Designing an antibody against an Rrf2 family protein

A phenylalanine projects from a helix of our target, an Rrf2 family protein from Burkholderiales, and offers its ring to our binder, an antibody Fv. All structures here, and the effects of all mutations, are computed rather than measured.

Target sequence: MRLTDFTDYAFRVILYLSVHDDGLSTIQQISDAYQVSKNHLMKIVQLLGERGWVDTVRGRNGGLRLAPHARTLTVGTDCARH

Starting antibody: VH: QVQLVQSGAEVKKPGSSVKVSCKASGGTKNILAISWVRQAPGQGLEWMGGIIFRPGFANYAQKFQGRVTITADESTSTAYMELSSLRSEDTAVYYCAREEYIKSKSKNRELLVMTIWGQGTTVTVSS VL: QSALTQPASVSASPGQSITISCTGTSSDVSKDSDFSWYQQHPGKAPKLLIFDNSERPSGVSHRFSGSKSGNTASLTISGLQAEDEADYYCSSEFPSYLYVFGTGTKVTVL

Predicted starting complex, target first:
Amino acid sequence: MRLTDFTDYAFRVILYLSVHDDGLSTIQQISDAYQVSKNHLMKIVQLLGERGWVDTVRGRNGGLRLAPHARTLTVGTDCARH
Amino acid sequence: QVQLVQSGAEVKKPGSSVKVSCKASGGTKNILAISWVRQAPGQGLEWMGGIIFRPGFANYAQKFQGRVTITADESTSTAYMELSSLRSEDTAVYYCAREEYIKSKSKNRELLVMTIWGQGTTVTVSS
Amino acid sequence: QSALTQPASVSASPGQSITISCTGTSSDVSKDSDFSWYQQHPGKAPKLLIFDNSERPSGVSHRFSGSKSGNTASLTISGLQAEDEADYYCSSEFPSYLYVFGTGTKVTVL
């Protein structure tokens, strides 16, 4: 995966989660909303989770959300990393 | 009702940096995302990048990678664009634009659309 | 980078219809690209006319219509009026959230 592809898809994942912030979202929902392959999104979500942007919740009612501290990174922290 | 008000014109020397602000006012809703677009004299529009306010995640056009930093302050509904290592070809009007999230009627997908634009900020780079 | 190609200028008399094309190369524009159109009067910020290839935002005259065929988008202005004299830009959003603007078309009302 090229660096520019990671940044571009990461933006899409974060956008989706910021708009749909009243619960958990699935990779399938994000895939459908932007017509992006689930395999690419799984890799992106893994990296975003490692970088502290996204929480994943396992289980049959699981999914994705913005990490709680990610919502506060805009003011007190330099968030140049993805 | 929503307006985007940008900071005033700037004259800069080559090698310096400029930081332009873009404040949303006149509305009650949180800003989702802001894009930055520039226009050199007599030239077309050129997208520079954009930011999602919460959580402050930015993306940049490849041409500007490494020279541009876009930030946001959600508490003041203000976005900032900073361009470093200025050159004379950076002389332009710099616009911010509010993006709205829209479900496509013709496709089964969701879009960001630049709906409202700021008045523009003229940056002149001269020695 | 690569621009979407538009004619440099188009002119017509009041009351006529004009169509502005916006074409990318097949390598730059996919069948899934979404096109928008902006109007810009001299000294003013751009104004959105069309999004999602053919949708008009509230408050935009139905004299403006958009369409897409393959990698070419088209803006049609029917019933041309003096205030339509402006520059017109297409834009396309790639699936990976990149915007590209067209080269721009100056419309002159004769």
């Amino acid at each position: 995966m090229r660096l520019t592809d990671f940044t571009d898809y990461a933006f899409r994942v974060i956008l989706y989660l910021s708009v749909h912030d009243d619960g958990l979202s699935t990779i399938q929902q994000i895939s459908d909303a932007y017509q992006v392959s689930k395999n690419h999104l799984m890799k992106i979500v893994q990296l975003l989770g490692e970088r502290g942007w996204v929480d994943t919740v396992r289980g049959r009612n699981g999914g994705l959300r913005l990490a709680p501290h990610a919502r506060t990174l805009t003011v007190g922290t330099d968030c140049a990393r993805h | 009702q929503v307006q985007l008000v940008q900071s005033g014109a700037e004259v800069k020397k080559p090698g310096s940096s400029v930081k332009v602000s873009c404040k949303a006012s006149g509305g009650t809703k949180n800003i989702l995302a802001i894009s930055w677009v520039r226009q050199a004299p007599g030239q077309g529009l050129e997208w520079m990048g954009g930011i999602i306010f919460r959580p402050g995640f930015a993306n940049y056009a490849q041409k500007f990678q490494g020279r541009v930093t876009i930030t946001a302050d959600e508490s003041t509904s203000t976005a900032y664009m900073e361009l470093s290592s200025l050159r004379s070809e950076d002389t332009a009007v710099y616009y911010c634009a509010r993006e709205e999230y829209i479900k496509s009627k013709s496709k089964n997908r969701e879009l960001l659309v630049m709906t409202i634009w700021g008045q523009g900020t003229t940056v002149t780079v001269s020695s | 980078q690569s621009a979407l190609t538009q004619p440099a200028s188009v002119s017509a008399s009041p009351g006529q219809s004009i169509t502005i094309s916006c074409t990318g190369t097949s390598s730059d524009v996919s069948k899934d690209s979404d096109f928008s159109w902006y109007q810009q009067h001299p000294g003013k910020a751009p104004k959105l006319l069309i999004f999602d290839n053919s949708e008009r935002p509230s408050g935009v005259s139905h004299r403006f219509s958009g369409s897409k065929s393959g990698n070419t988008a088209s803006l049609t202005i029917s019933g041309l009026q003096a205030e339509d004299e402006a520059d017109y830009y297409c834009s396309s959003e790639f699936p990976s959230y990149l915007y590209v603007f067209g080269t721009g078309t100056k419309v002159t009302v004769l």

Antibody residues carry HC for the heavy chain or LC for the light chain, and are numbered sequentially along each. Unprefixed residues belong to the target.

That phenylalanine is F11. With I14, L15, V19 and W53 it forms a nonpolar surface, met by the HC loops. Nearby, HC R54 forms a salt bridge with D21, and LC E93 with R12. Each trial alters the baseline, meaning the best design so far.

1. In the LC loops, LC D32 grazes Q35, LC S96 grazes D8 and Y9, and LC L98 just reaches D8. Do LC D32→L, LC S96→K and LC L98→Y raise, lower or preserve binding? Prediction: they lower it sharply. No reliable pose emerges, so contacts cannot tell us why. We keep the starting design.

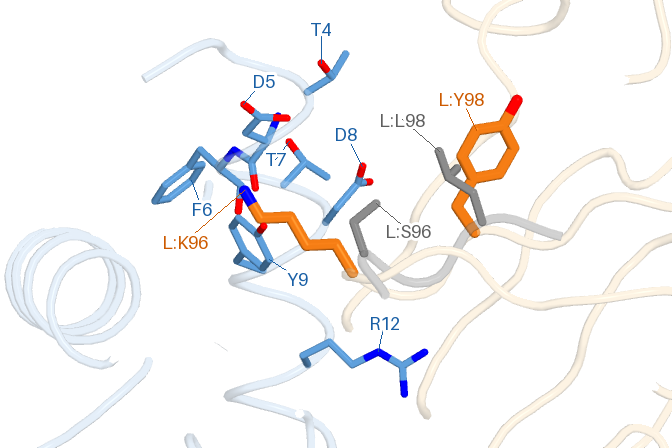
LC S96→K and LC L98→Y are overlaid on the earlier pose near D8, Y9 and R12, with old side chains gray, new ones orange and target residues blue. In every panel, a dashed line is a polar contact in that particular model; a bond that most other predictions lack is treated as absent in the text.

2. HC I52, in CDR-H2, rests against F11, I14 and L15. HC Y101, in CDR-H3, covers L15, V19 and H20 and hydrogen-bonds to Y34. Which binds more strongly, the baseline or a variant with HC I52→V and HC Y101→L? Prediction: neither; they look equivalent, and the baseline stays. Valine retains L15, leucine retains L15 and V19, and HC N108 gains a backbone hydrogen bond to Q35. Gains elsewhere may offset the lost contacts.

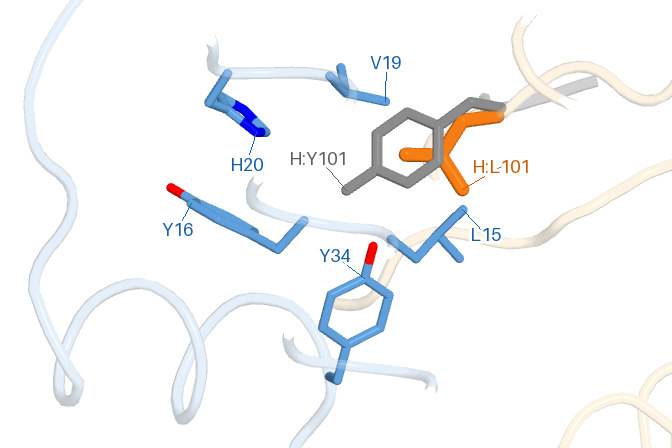
HC Y101→L is shown with L15, V19, H20 and Y34.

3. In CDR-L3, LC S96 brushes D8 and Y9, while LC Y97 hardly meets R12. Should LC S96→A with LC Y97→A strengthen or weaken binding? Prediction: it strengthens, and both alanines join the baseline. LC A96 and LC L98 now sit against D8, LC A97 meets F11, and HC N108 forms a backbone hydrogen bond to Q35. Smaller side chains may let the loop settle closer, though we cannot credit either alone.

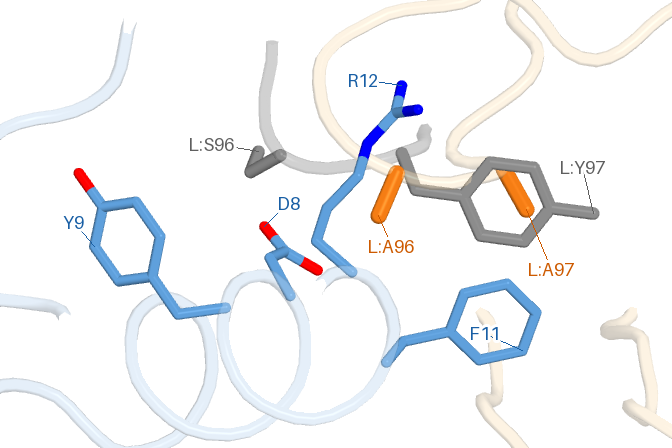
LC S96→A and LC Y97→A appear beside D8, Y9, F11 and R12.

4. HC I52 touches F11, I14 and L15; HC P55 nestles among I14, W53, L66 and A70; HC K107 has no lasting contact. Would HC I52→V, HC P55→A and HC K107→T disrupt binding? Prediction: yes, severely, so we drop them. Valine keeps its partners and threonine stays free, but alanine only skims the proline's site. HC L32 loses L15, HC Y101 loses H20, and HC N108 loses its bond to Q35. The loosening seems to spread across loops, with no single cause isolated.

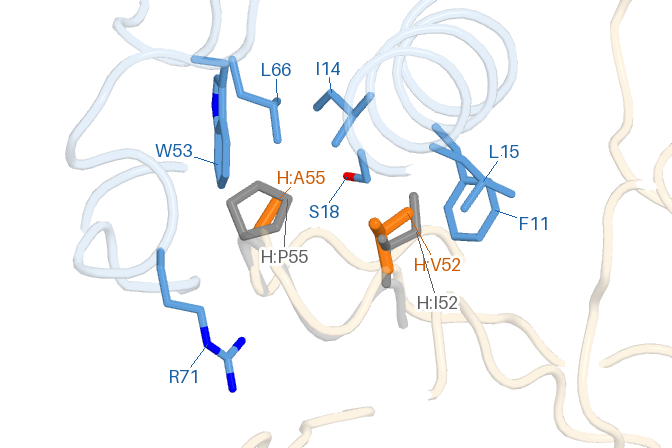
HC P55→A and HC I52→V are drawn with F11, I14, L15, W53 and L66.

5. HC P55 occupies that same site, and HC N108 makes its backbone bond to Q35. Is binding raised, lowered or preserved by HC P55→A with HC N108→G? Prediction: preserved, leaving the baseline unchanged. Alanine lightly touches I14, S18, W53 and R71, and glycine only brushes Q35. Losing the proline is therefore unlikely to explain trial 4 by itself.

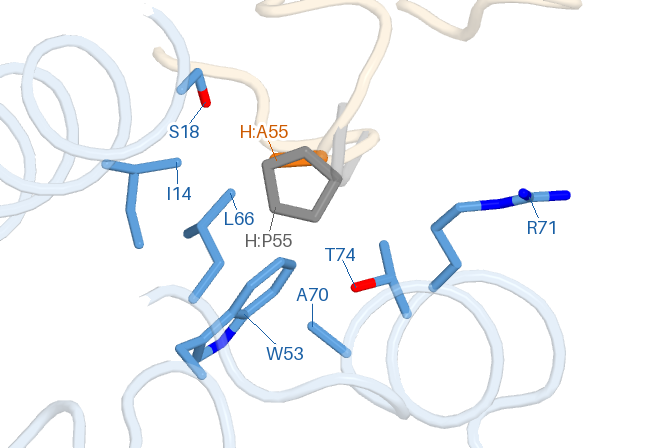
HC P55→A is shown among I14, S18, W53, L66, A70 and R71.

6. HC L32, in CDR-H1, lies against L15 and V19; LC S30 has no stable partner; LC L98 leans on D8. Which ranks higher, the baseline or a variant with HC L32→H, LC S30→R and LC L98→Q? Prediction: the baseline binds more strongly, and stays. Histidine keeps only V19, arginine finds no partner, and glutamine hydrogen-bonds to D8. HC R54 gains a backbone bond to S18, while LC P95 loses one to R12. New hydrogen bonds may not repay the cost of stripping water from polar groups.

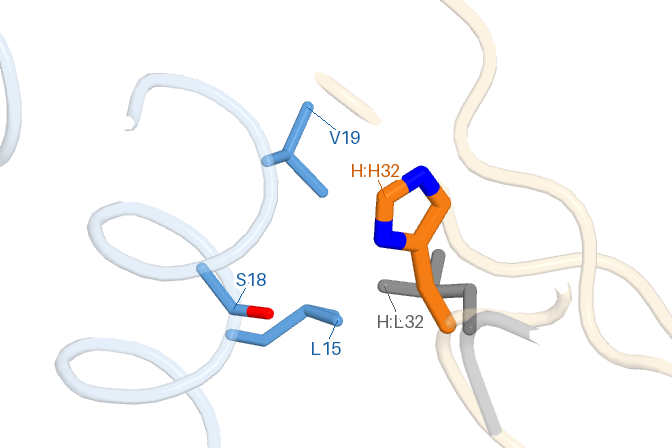
HC L32→H appears with L15, S18 and V19.

7. HC L32 and HC I52 share L15, the first also reaching V19 and the second F11 and I14. Do we expect HC L32→S with HC I52→F to strengthen or weaken binding? Prediction: it weakens greatly, and neither is kept. There is no dependable pose to inspect. Serine may give up nonpolar contact, or the larger ring may crowd the helix, but both ideas are conjecture.

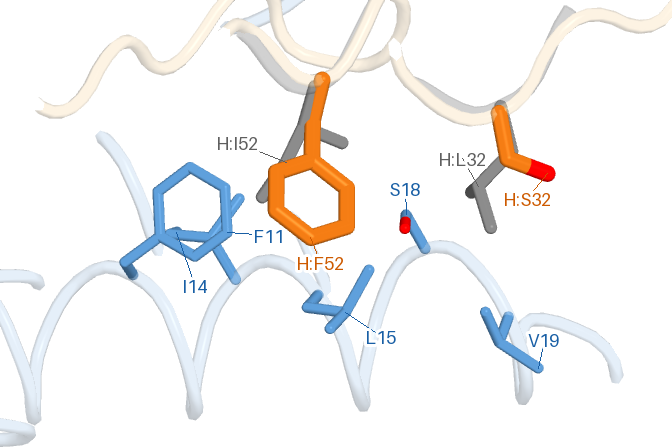
HC I52→F and HC L32→S are overlaid on the earlier pose beside F11, I14, L15 and V19.

8. HC L32 still touches L15 and V19, while HC E99, in CDR-H3, makes no steady contact. Would HC L32→H with HC E99→I disrupt binding? Prediction: no, binding improves, and both enter the baseline. The pose shifts, with isoleucine against F11 and histidine against V19. HC E110 gains contact with Y34, though HC Y101 loses its hydrogen bond there. Replacing a charge with hydrocarbon beside an aromatic ring plausibly helps, but the isoleucine is not tested alone.

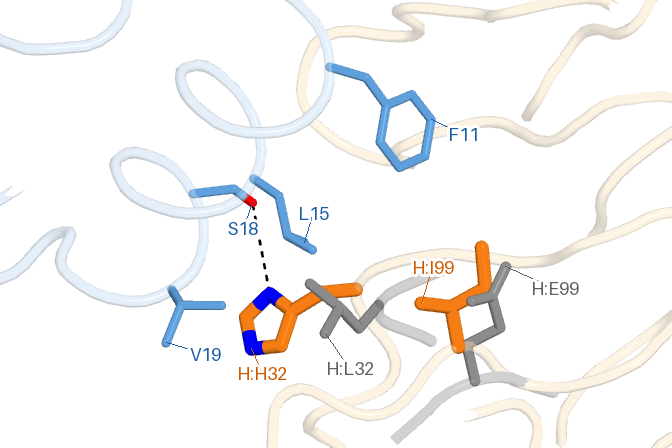
HC L32→H and HC E99→I are drawn with F11, L15, S18 and V19.

9. HC E110 rests on A33 and Y34, bonding backbone to backbone with A33. LC N53, in CDR-L2, has no regular partner. Do HC E110→L and LC N53→V raise, lower or preserve binding? Prediction: they preserve it, and are not adopted. Leucine keeps those contacts and adds Y16, while valine stays unengaged. A main-chain bond needs no particular side chain, which may explain the tolerance.

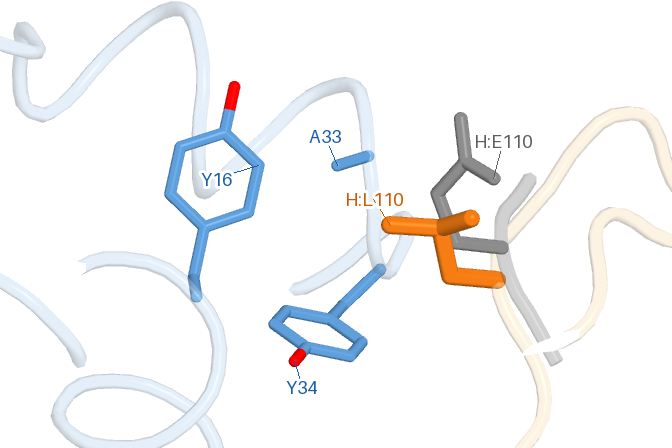
HC E110→L is shown beside Y16, A33 and Y34.

10. HC I52 meets F11, I14 and L15; HC Y101 spans L15, V19, H20 and Y34; HC N108 has its backbone bond to Q35. Which binds more strongly, the baseline or a variant with HC I52→V, HC Y101→L and HC N108→G? Prediction: the variant appears stronger, and becomes the baseline. Valine keeps its partners, leucine keeps all but H20, and glycine only brushes A33 and Q35. These mutations made little difference in trials 2 and 5. Their combination or the shifted pose may matter, but the contacts do not explain the gain.

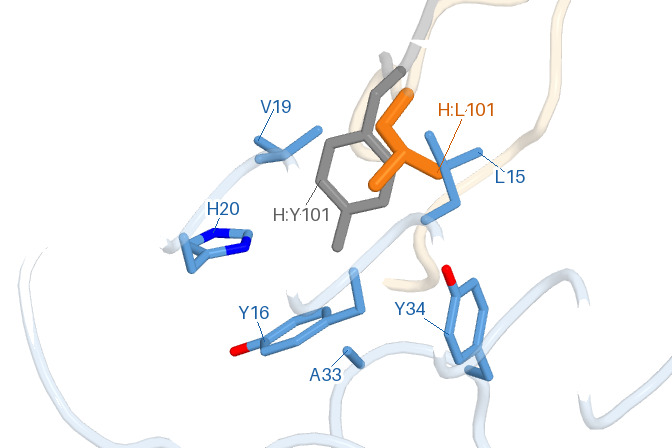
HC Y101→L appears among L15, V19, H20 and Y34.

11. HC F57, in CDR-H2, fits against A10, F11, I14 and W53. HC L101 covers L15, V19 and Y34, and HC K107 now has a backbone bond to Q35. Should HC F57→H, HC L101→P and HC K107→L strengthen or weaken binding? Prediction: they weaken it, so the baseline stands. The Q35 bond survives, but histidine loses F11 and proline scarcely reaches V19. Reduced nonpolar coverage at either position could be responsible.

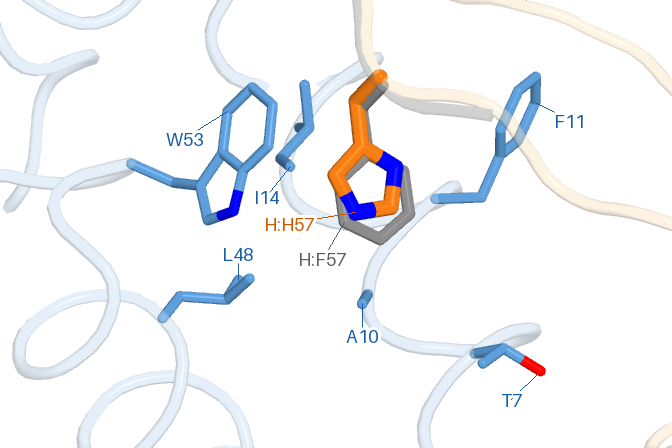
HC F57→H is drawn with A10, F11, I14 and W53.

12. HC F57 has those same partners, and HC R109 lies along Y34 and Q35. Would HC F57→Q with HC R109→Y disrupt binding? Prediction: yes, binding suffers, and we discard both. Glutamine keeps I14 and W53 but loses A10 and F11, while tyrosine keeps only Q35. HC P55 also loses L66, and HC L101 trades L15 for Y16. A polar replacement again seems ill suited to this greasy patch, although the tyrosine may share the blame.

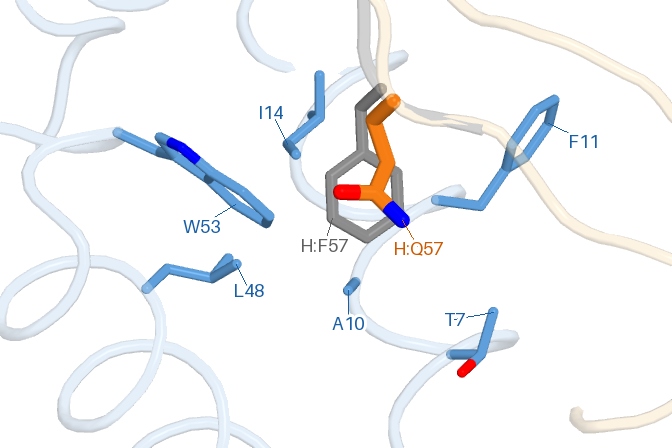
HC F57→Q is shown near A10, F11, I14 and W53.

13. HC P55 contacts I14, W53, L66 and A70, and HC E110 contacts A33 and Y34. Is binding raised, lowered or preserved by HC P55→A with HC E110→L? Prediction: preserved, so we keep the baseline. Alanine holds W53 and L66, while leucine adds Y16 and retains the backbone bond to A33. Both positions appear tolerant, as in trials 5 and 9.

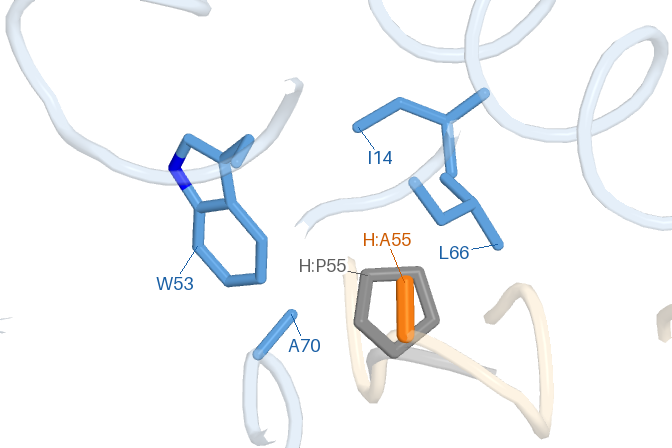
HC P55→A appears with I14, W53, L66 and A70.

14. HC K107 has its backbone bond to Q35, and LC P95 just grazes D8. Which ranks higher, the baseline or a variant with HC K107→S and LC P95→R? Prediction: neither; binding looks equivalent, and the baseline remains. Serine keeps the bond and arginine finds no stable partner, so probably little of importance changes.

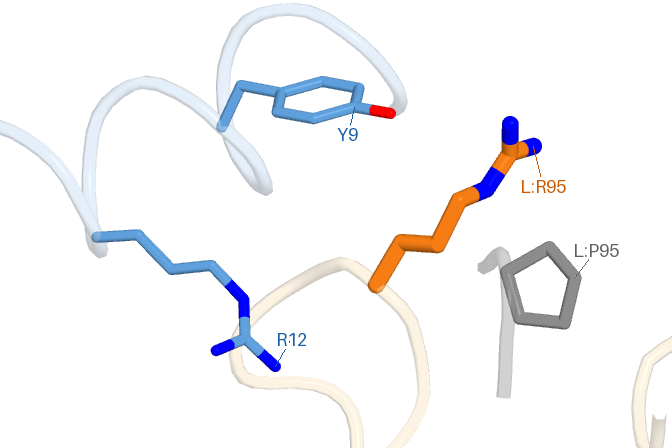
LC P95→R is shown near Y9 and R12, with the old binder overlaid on the new pose.

15. HC V52 presses on F11, I14 and L15, and HC L112, in CDR-H3, on F11, R12 and L15. Do we expect HC V52→A with HC L112→A to strengthen or weaken binding? Prediction: it weakens, and neither is kept. HC A52 retains only F11, and HC A112 hardly reaches L15. CDR-H3 also loses its packing against Y34, despite new hydrogen bonds to Q35 and H20. Methyl groups are probably too small to fill the space around the helix.

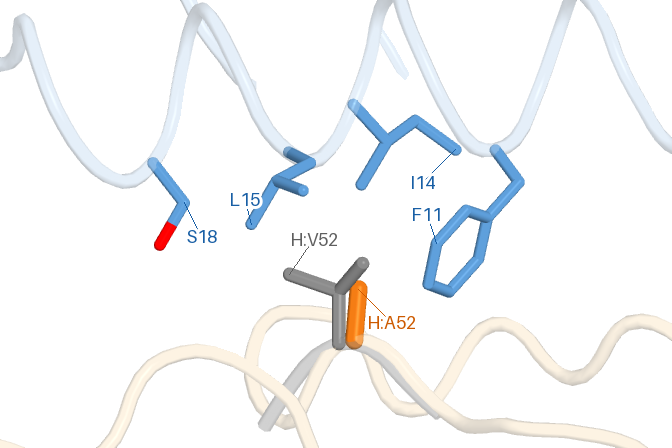
HC V52→A is drawn with F11, I14, L15 and S18.

The best design is that of trial 10, predicted to bind far better than the start. It carries HC L32→H, HC I52→V, HC E99→I, HC Y101→L, HC N108→G, LC S96→A and LC Y97→A.

Final antibody: VH: QVQLVQSGAEVKKPGSSVKVSCKASGGTKNIHAISWVRQAPGQGLEWMGGIVFRPGFANYAQKFQGRVTITADESTSTAYMELSSLRSEDTAVYYCARIELIKSKSKGRELLVMTIWGQGTTVTVSS VL: QSALTQPASVSASPGQSITISCTGTSSDVSKDSDFSWYQQHPGKAPKLLIFDNSERPSGVSHRFSGSKSGNTASLTISGLQAEDEADYYCSSEFPAALYVFGTGTKVTVL

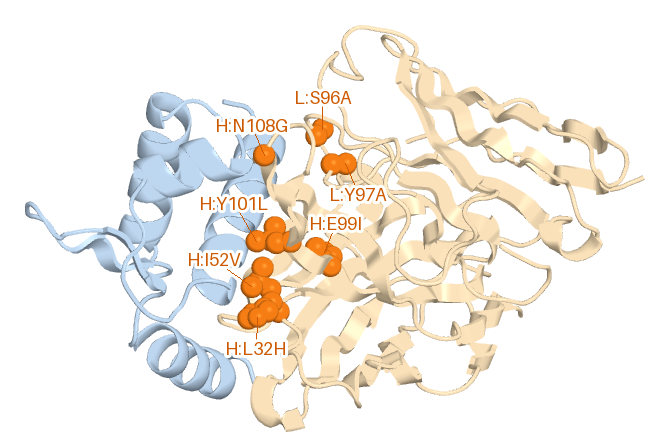
The whole final complex shows the target in pale blue and the binder in pale orange, with side chains that differ from the start as orange spheres.

So what does this target want? The predictions favor nonpolar cover for F11, I14 and L15, with an aromatic ring at HC 57 and medium-sized aliphatic side chains at HC 52, HC 99 and HC 112. Leucine at HC 101 extends that cover to V19 and Y34, and small residues suit LC 96 and LC 97.

Around this core, the favored design has HC H32 hydrogen-bonded to S18, HC R54 paired with D21, and backbone bonds from HC K107 to Q35 and HC E110 to A33. Those backbone bonds can survive changes of side chain.

The predictions argue against polar replacements at HC 57, proline at HC 101, a bulky ring at HC 52, and shrinking HC 52 and HC 112 to alanine. Each warning comes from combined mutations, and a change that seems neutral in one setting can be part of a gain in another.